# Editing a nanobody against a bacterial hydrolase

The target is a putative metal-dependent hydrolase from bacteria. Its site is mostly helical, with a run of acidic side chains beside a patch of leucines.

Target sequence: MASVLVTDPRRPIGPLELPDPIRASDVARWIDEIEELPSNLRLLASQLEDDQLDVRYREGGWTVRQIVHHMADSHLNAFIRVKWALTEENPVIKDYDDRMWAELPDSTGACIGLSLDMLDTLHARWIELLVALTPTDLASPFQHPESGPTRIDATIGLYAWHGRHHLAQISALAHRQGWMAGAS

Starting nanobody: DVQLQESGGGSVQAGGSLTLSCTASGLDFFVPILGWYRQAPGKERELIATITGRGRARYKDSVQGRFIITRDNTGDNTKSTVTLQMNRLKPEDTAVYYCNTYNYLVNEDTWGQGTRVTVSS

Co-folded model of the target and the binder:
Amino acid sequence: MASVLVTDPRRPIGPLELPDPIRASDVARWIDEIEELPSNLRLLASQLEDDQLDVRYREGGWTVRQIVHHMADSHLNAFIRVKWALTEENPVIKDYDDRMWAELPDSTGACIGLSLDMLDTLHARWIELLVALTPTDLASPFQHPESGPTRIDATIGLYAWHGRHHLAQISALAHRQGWMAGAS
Amino acid sequence: DVQLQESGGGSVQAGGSLTLSCTASGLDFFVPILGWYRQAPGKERELIATITGRGRARYKDSVQGRFIITRDNTGDNTKSTVTLQMNRLKPEDTAVYYCNTYNYLVNEDTWGQGTRVTVSS
């Protein structure tokens, strides 16, 4: 039934909604999701031919290739931000322009295997960090220049959602195009 | 339509062992997070163990070191089996045990029918 409810290609799983308060069980589940993302992205991407990677997931949106490289870029930034929050007092992190990064030549044209490999190793290291965090660590704050104050626990939830979000965009495209064996 | 088939429950004396098994079928190409929960009479269902597709296991503190969760995916990608080896069982482990799959793409849990474990003194 969940697949019948996905009609908006921009937000196939809806917007980010974090629980208030965030509980230890939420964080544990989000860490599991972050761990699974690279394997599931690689599995999904393996269903696609090279020319299918250059199809936009919606009119006016990124290609599948750009989405894959974006996930690597985005999650690298997230990993760094978590480390800043753990090692500095409420740091102001630098944002980046993901639209401009997605248009760089390595994002529009490079083999997705580069970013798939990057995600595999990045997430493996990221999980080593995340599973060791104490409740005090999880509450560590930082300042995003646009969205304002946040905490590591909320950031974990954001990036678990972010991985799901982009995976769903690719999966929904592949399903609409008939590129996949039937799902059930 | 993910379907879960549990087996291996039963009665055992304290100090004994049981192995629960659960086969998840009807899987899409996504590898789910698998787990076991239990519910004793009058209590809330509680997480006992989970295992990720890459094999990282997490356990409730009270079963750590006694229970072992493992998973085995079939080569045809349509099934996964999750196993809970329960050692040094205590009467407090008496409960209905539920297999669980979590499809994080749609934020959805699927549950087995439950299998009863009774540990007598």

Every structure and outcome here is a computational prediction, and none comes from an assay. Numbering is sequential along each chain rather than by an antibody scheme, and residues belong to the binder unless marked as the target's.

## F29->Y + I33->M + Y104->L + N107->G

What happens when CDR1 and CDR3 change together?

Prediction: The modelled interaction gets stronger, and this variant becomes the running best. In CDR3, L104 gives up tyrosine's hydrogen bond to target N40 but keeps its other neighbours and settles against target L37 and N40. G107 drops a marginal contact.

In CDR1, M33 adds target R29 to its contacts, while Y29 shifts from target L43 and L44 toward target Q47 and A181. Better packing may outweigh the lost bond, though no single edit can take the credit.

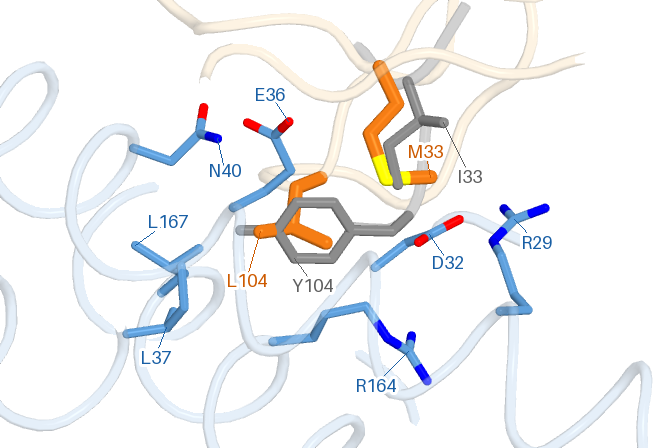
Y104->L + I33->M near target R29, E36, L37 and N40, with old side chains gray, new ones orange and target residues blue. Throughout, dashed lines are the polar contacts of just the one model drawn; a bond that most other predictions lack is treated as absent in the text.

## P32->Y + T50->R + R58->D + E108->N

How does the binder fare with a proline replaced and its charges rearranged?

Prediction: It is predicted to bind far worse, and in a different pose. In CDR2, D58 loses arginine's salt bridge to target D32, and R50 only grazes target L43. Y32 and N108 find no lasting partner. Repulsion between D58 and the acidic helix may contribute.

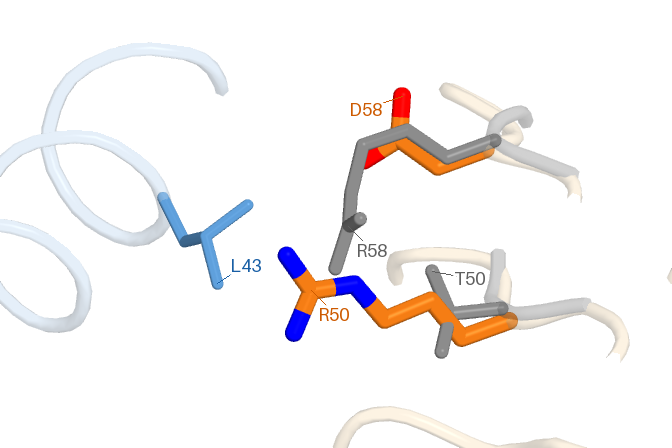
R58->D + T50->R with target L43, the old binder laid onto the new pose.

## T50->F + G53->N

What do larger side chains do in CDR2?

Prediction: The modelled interaction strengthens, and both edits join the running best. F50 rests against target D32, which threonine only brushes, and N53 keeps the backbone hydrogen bond to target E36. Elsewhere, M33 gains target E33 and L105 gains target L44, while R54 loses a salt bridge to target D120. The pair may help by burying more surface.

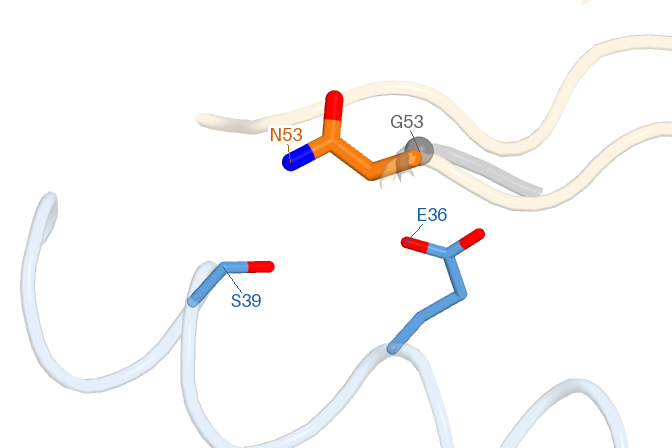
G53->N beside target E36 and S39.

## V31->R + I51->F

What about an arginine in CDR1 and a ring in CDR2?

Prediction: Expected binding is far worse, with no reliable pose. In the running best, V31 lies against target S39 and makes a backbone hydrogen bond to target N40, while I51 hardly reaches the target. Arginine may crowd that close approach, or F51 may disturb its own loop.

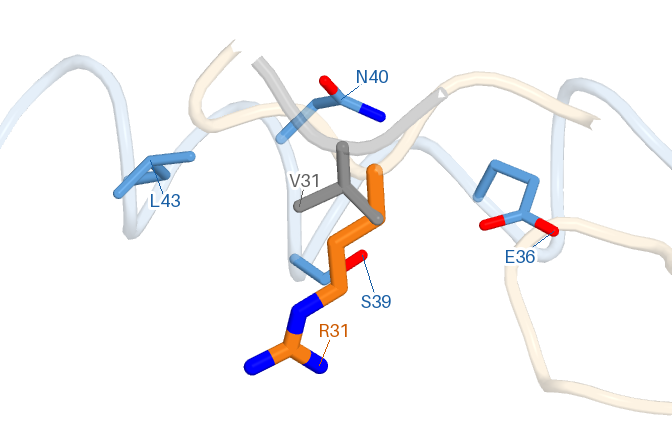
V31->R laid onto the earlier pose, near target E36, S39, N40 and L43.

## Y29->R + Y102->R

How does trading tyrosines for arginines play out?

Prediction: The modelled interaction gets much weaker, and the binder cannot be placed with confidence. Before the edits, Y29 touches target M180 and CDR3's Y102 leans on target R29. R102 would set like charges side by side, a plausible cost.

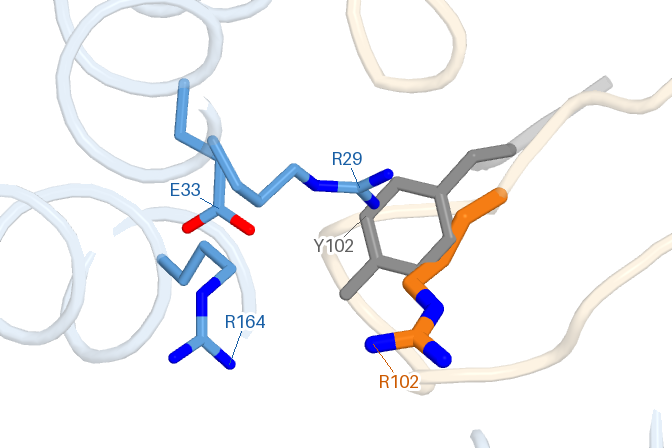
Y102->R laid onto the earlier pose, near target R29, E33 and R164.

## L34->M + E108->V

What follows from a methionine in CDR1 and one less acid in CDR3?

Prediction: This variant is predicted to bind better and becomes the running best. Position 34 has no steady target contact before or after, and V108 loses a glancing one with target S3. The contacts do not explain the gain.

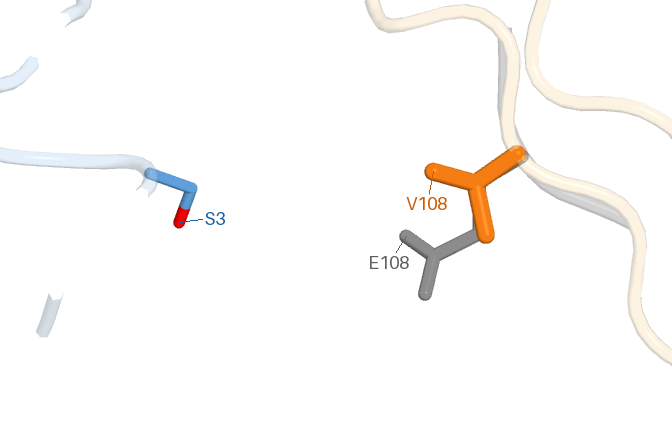
E108->V with target S3.

## F30->L + R58->I

What if branched aliphatic residues replace a ring and a charge?

Prediction: The modelled interaction weakens sharply, leaving no dependable pose. F30 in CDR1 only skims target N40 and L43, but R58 touches target A28 and forms a salt bridge with target D32. Isoleucine cannot pair with an acid, which may be the larger loss.

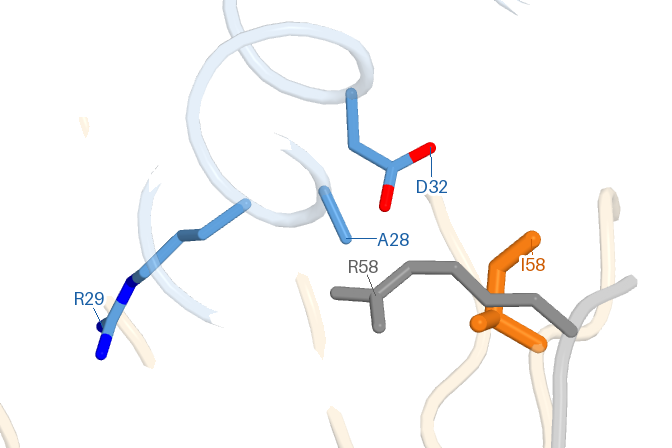
R58->I near target A28, R29 and D32.

## Y29->D + L104->G

How do an acid in CDR1 and a glycine in CDR3 compare with the running best?

Prediction: They make the modelled interaction far weaker. D29 gives up target Q47 and M180, merely brushing target L43. L104 sits among target E33, E36, L37, N40, R164 and L167, whereas G104 offers only a backbone hydrogen bond to target E36. New hydrogen bonds from Y37 and N53 apparently cannot replace the lost packing.

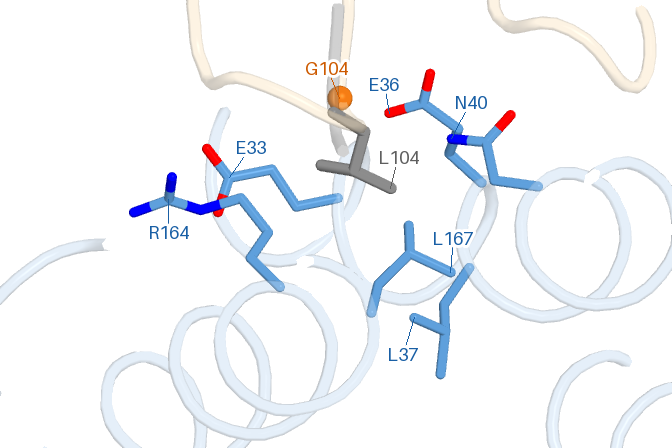
L104->G among target E33, E36, L37, N40, R164 and L167.

## Y102->D + L105->F

What happens if CDR3 loses one ring and gains another?

Prediction: The variant is predicted to bind much worse, and its placement is uncertain. Aspartate could in principle pair with target R29, but it removes the ring resting there. Phenylalanine may fit poorly where L105 meets target N40, L44 and L167. Either edit could be responsible.

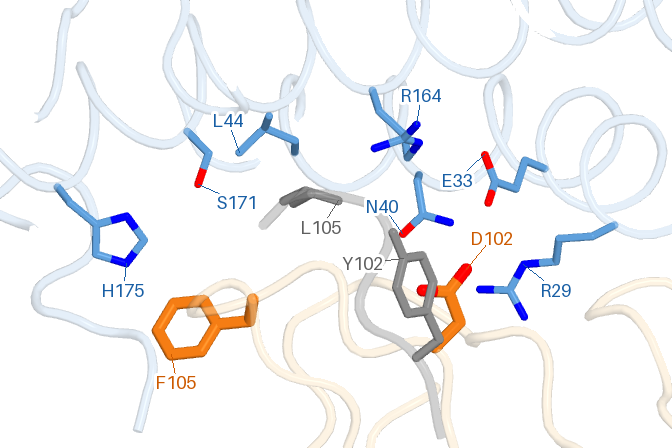
L105->F + Y102->D laid onto the earlier pose, near target R29, N40 and L44.

## N53->R + L104->I

What comes of an arginine in CDR2 and leucine's isomer in CDR3?

Prediction: Computed binding is far worse, without a trustworthy pose. N53 makes a backbone hydrogen bond to target E36, which arginine need not break, although it adds bulk. Isoleucine branches closer to the backbone than leucine and may fit less well between target L37 and L167.

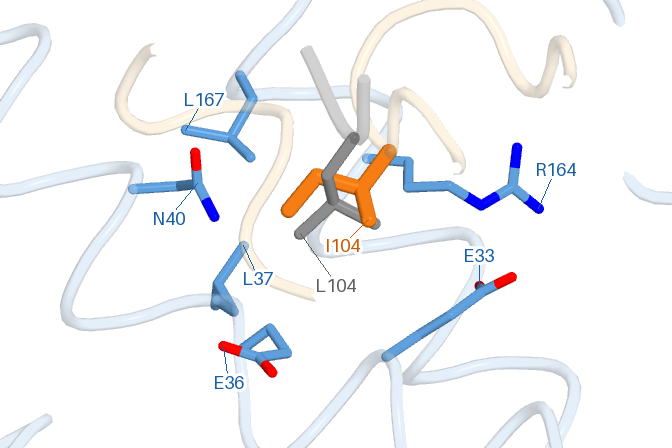
L104->I laid onto the earlier pose, near target L37, N40 and L167.

## V31->G + N53->R + L104->S + L105->I

And if that arginine comes with edits to three aliphatic residues?

Prediction: The modelled interaction again gets much weaker. R53 keeps the backbone bond, but G31 loses its own to target N40. S104 touches target E33 and makes a backbone hydrogen bond to target R164, shedding most of leucine's packing, while I105 retains only target L167. New contacts from F30 seem insufficient to compensate.

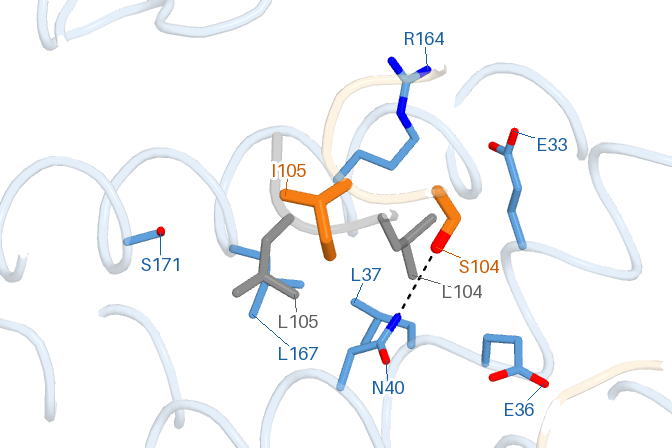
L104->S + L105->I near target E33, N40, R164 and L167.

## Y29->F + V31->G + R58->E + L104->S

How do smaller side chains combine with a charge reversal?

Prediction: The binder is predicted to bind far worse, and no clear pose emerges. E58 would face target D32 with a like charge, G31 removes the side chain touching target S39, and S104 offers little to bury near target L37. Their effects cannot be separated from that of restoring F29.

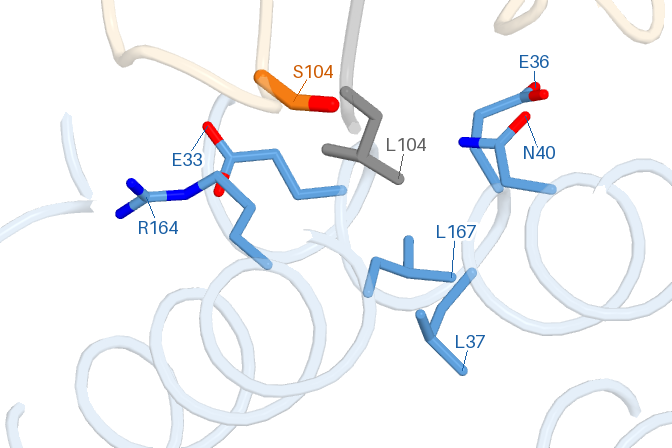
L104->S with target E33, E36, L37 and L167.

## D28->Y + Y29->L + V31->T + I51->V

What does reworking CDR1 and trimming a CDR2 residue do?

Prediction: The modelled interaction gets weaker, though not drastically. L29 still reaches target Q47 and M180. T31 keeps the backbone bond to target N40 but loses contact with target S39, a possible cost. Y28 and V51, like the residues they replace, make little or no contact.

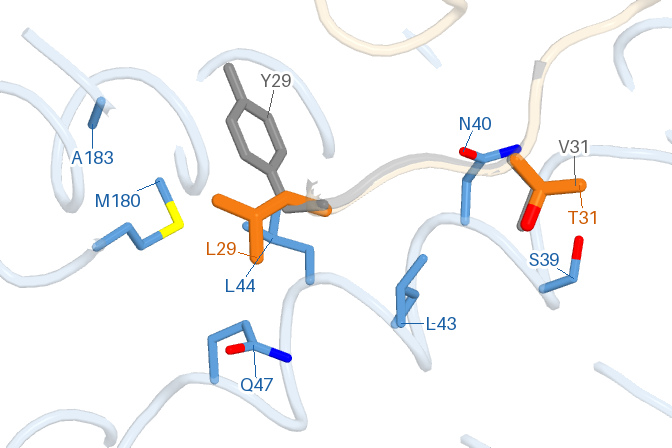
Y29->L + V31->T near target S39, N40, Q47 and M180.

## Y29->S + L104->Q

How do neutral polar side chains fare at these positions?

Prediction: Expected binding is much worse. S29 lets go of target Q47 and M180. Q104 hydrogen-bonds to target N40 and the backbone of target E33, yet stays packed only against target L167. V31 also loses its backbone bond. The new polar bonds appear to be a poor exchange for a snug fit.

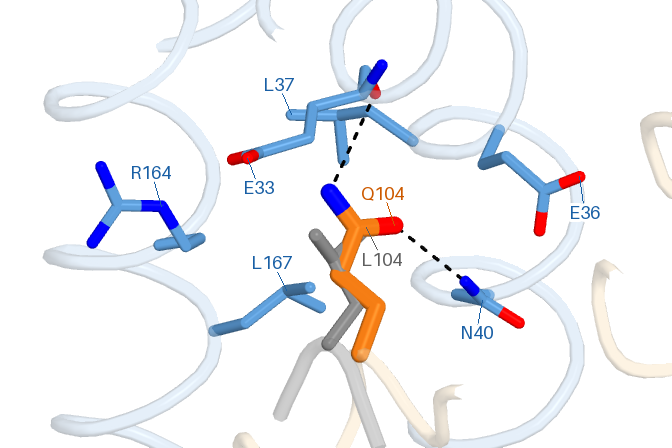
L104->Q near target E33, N40 and L167.

## F30->S + R54->P + R56->K + Y102->H

What happens when two arginines and two aromatic residues are replaced?

Prediction: The modelled interaction becomes far weaker, with no reliable pose. R56 in CDR2 forms salt bridges with target D32 and E35 and touches target V131, an arrangement that lysine's smaller charged group may not reproduce. F30 and R54 make only faint contacts, but proline could bend CDR2, and H102 shrinks the ring against target R29.

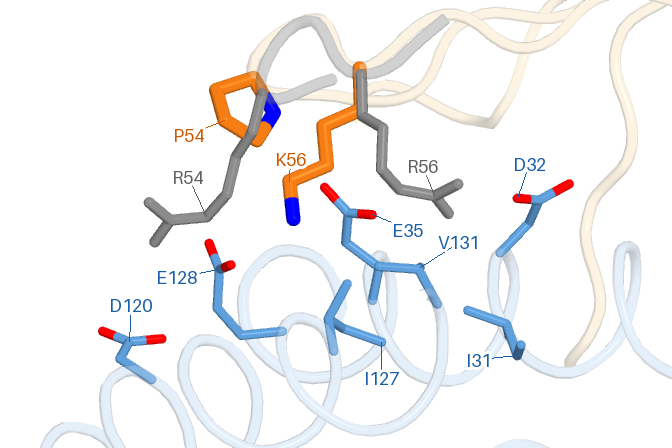
R56->K + R54->P laid onto the earlier pose, near target D32, E35, D120 and V131.

## D28->Y + M33->Y

What do two more tyrosines do in CDR1?

Prediction: This variant is predicted to bind far worse and cannot be placed confidently. D28 has no steady partner, whereas M33 lies along target R29, D32, E33 and E36. A rigid ring may not fit where flexible methionine does.

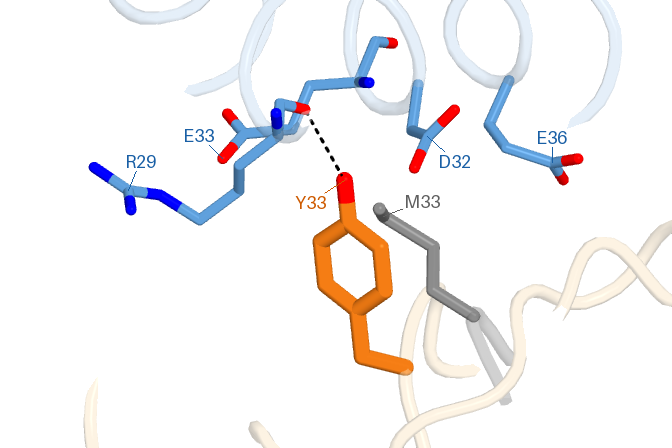
M33->Y among target R29, D32, E33 and E36.

## F29->Y + I33->M + L34->M + T50->F + G53->N + Y104->L + N107->G + E108->V

The overall best carries these edits. It is predicted to bind far better than the starting nanobody, and its interface is modelled with confidence.

Final sequence: DVQLQESGGGSVQAGGSLTLSCTASGLDYFVPMMGWYRQAPGKERELIAFITNRGRARYKDSVQGRFIITRDNTGDNTKSTVTLQMNRLKPEDTAVYYCNTYNLLVGVDTWGQGTRVTVSS

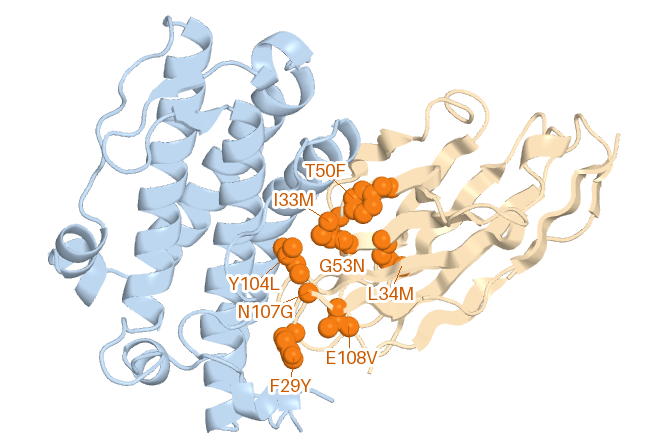
The final complex, with the target pale blue, the binder pale orange and side chains that differ from the start as orange spheres.

So what does this target want from a binder? Because every variant combines edits, the preferences at single positions are inferences.

Along the acidic helix, the predictions favor arginines at 56 and 58 for salt bridges, a hydrogen bond from T52 to target E35, and backbone hydrogen bonds at 31 and 53. For packing, they favor leucines at 104 and 105 around target N40 and L167, compact valine at 31, flexible methionine at 33, and aromatic rings at 29, 50 and 102.

They disfavor variants that remove or reverse the charge at 58, put a charge at 29 or 102, make 104 tiny or polar, or place a bulky residue at 31 or 33.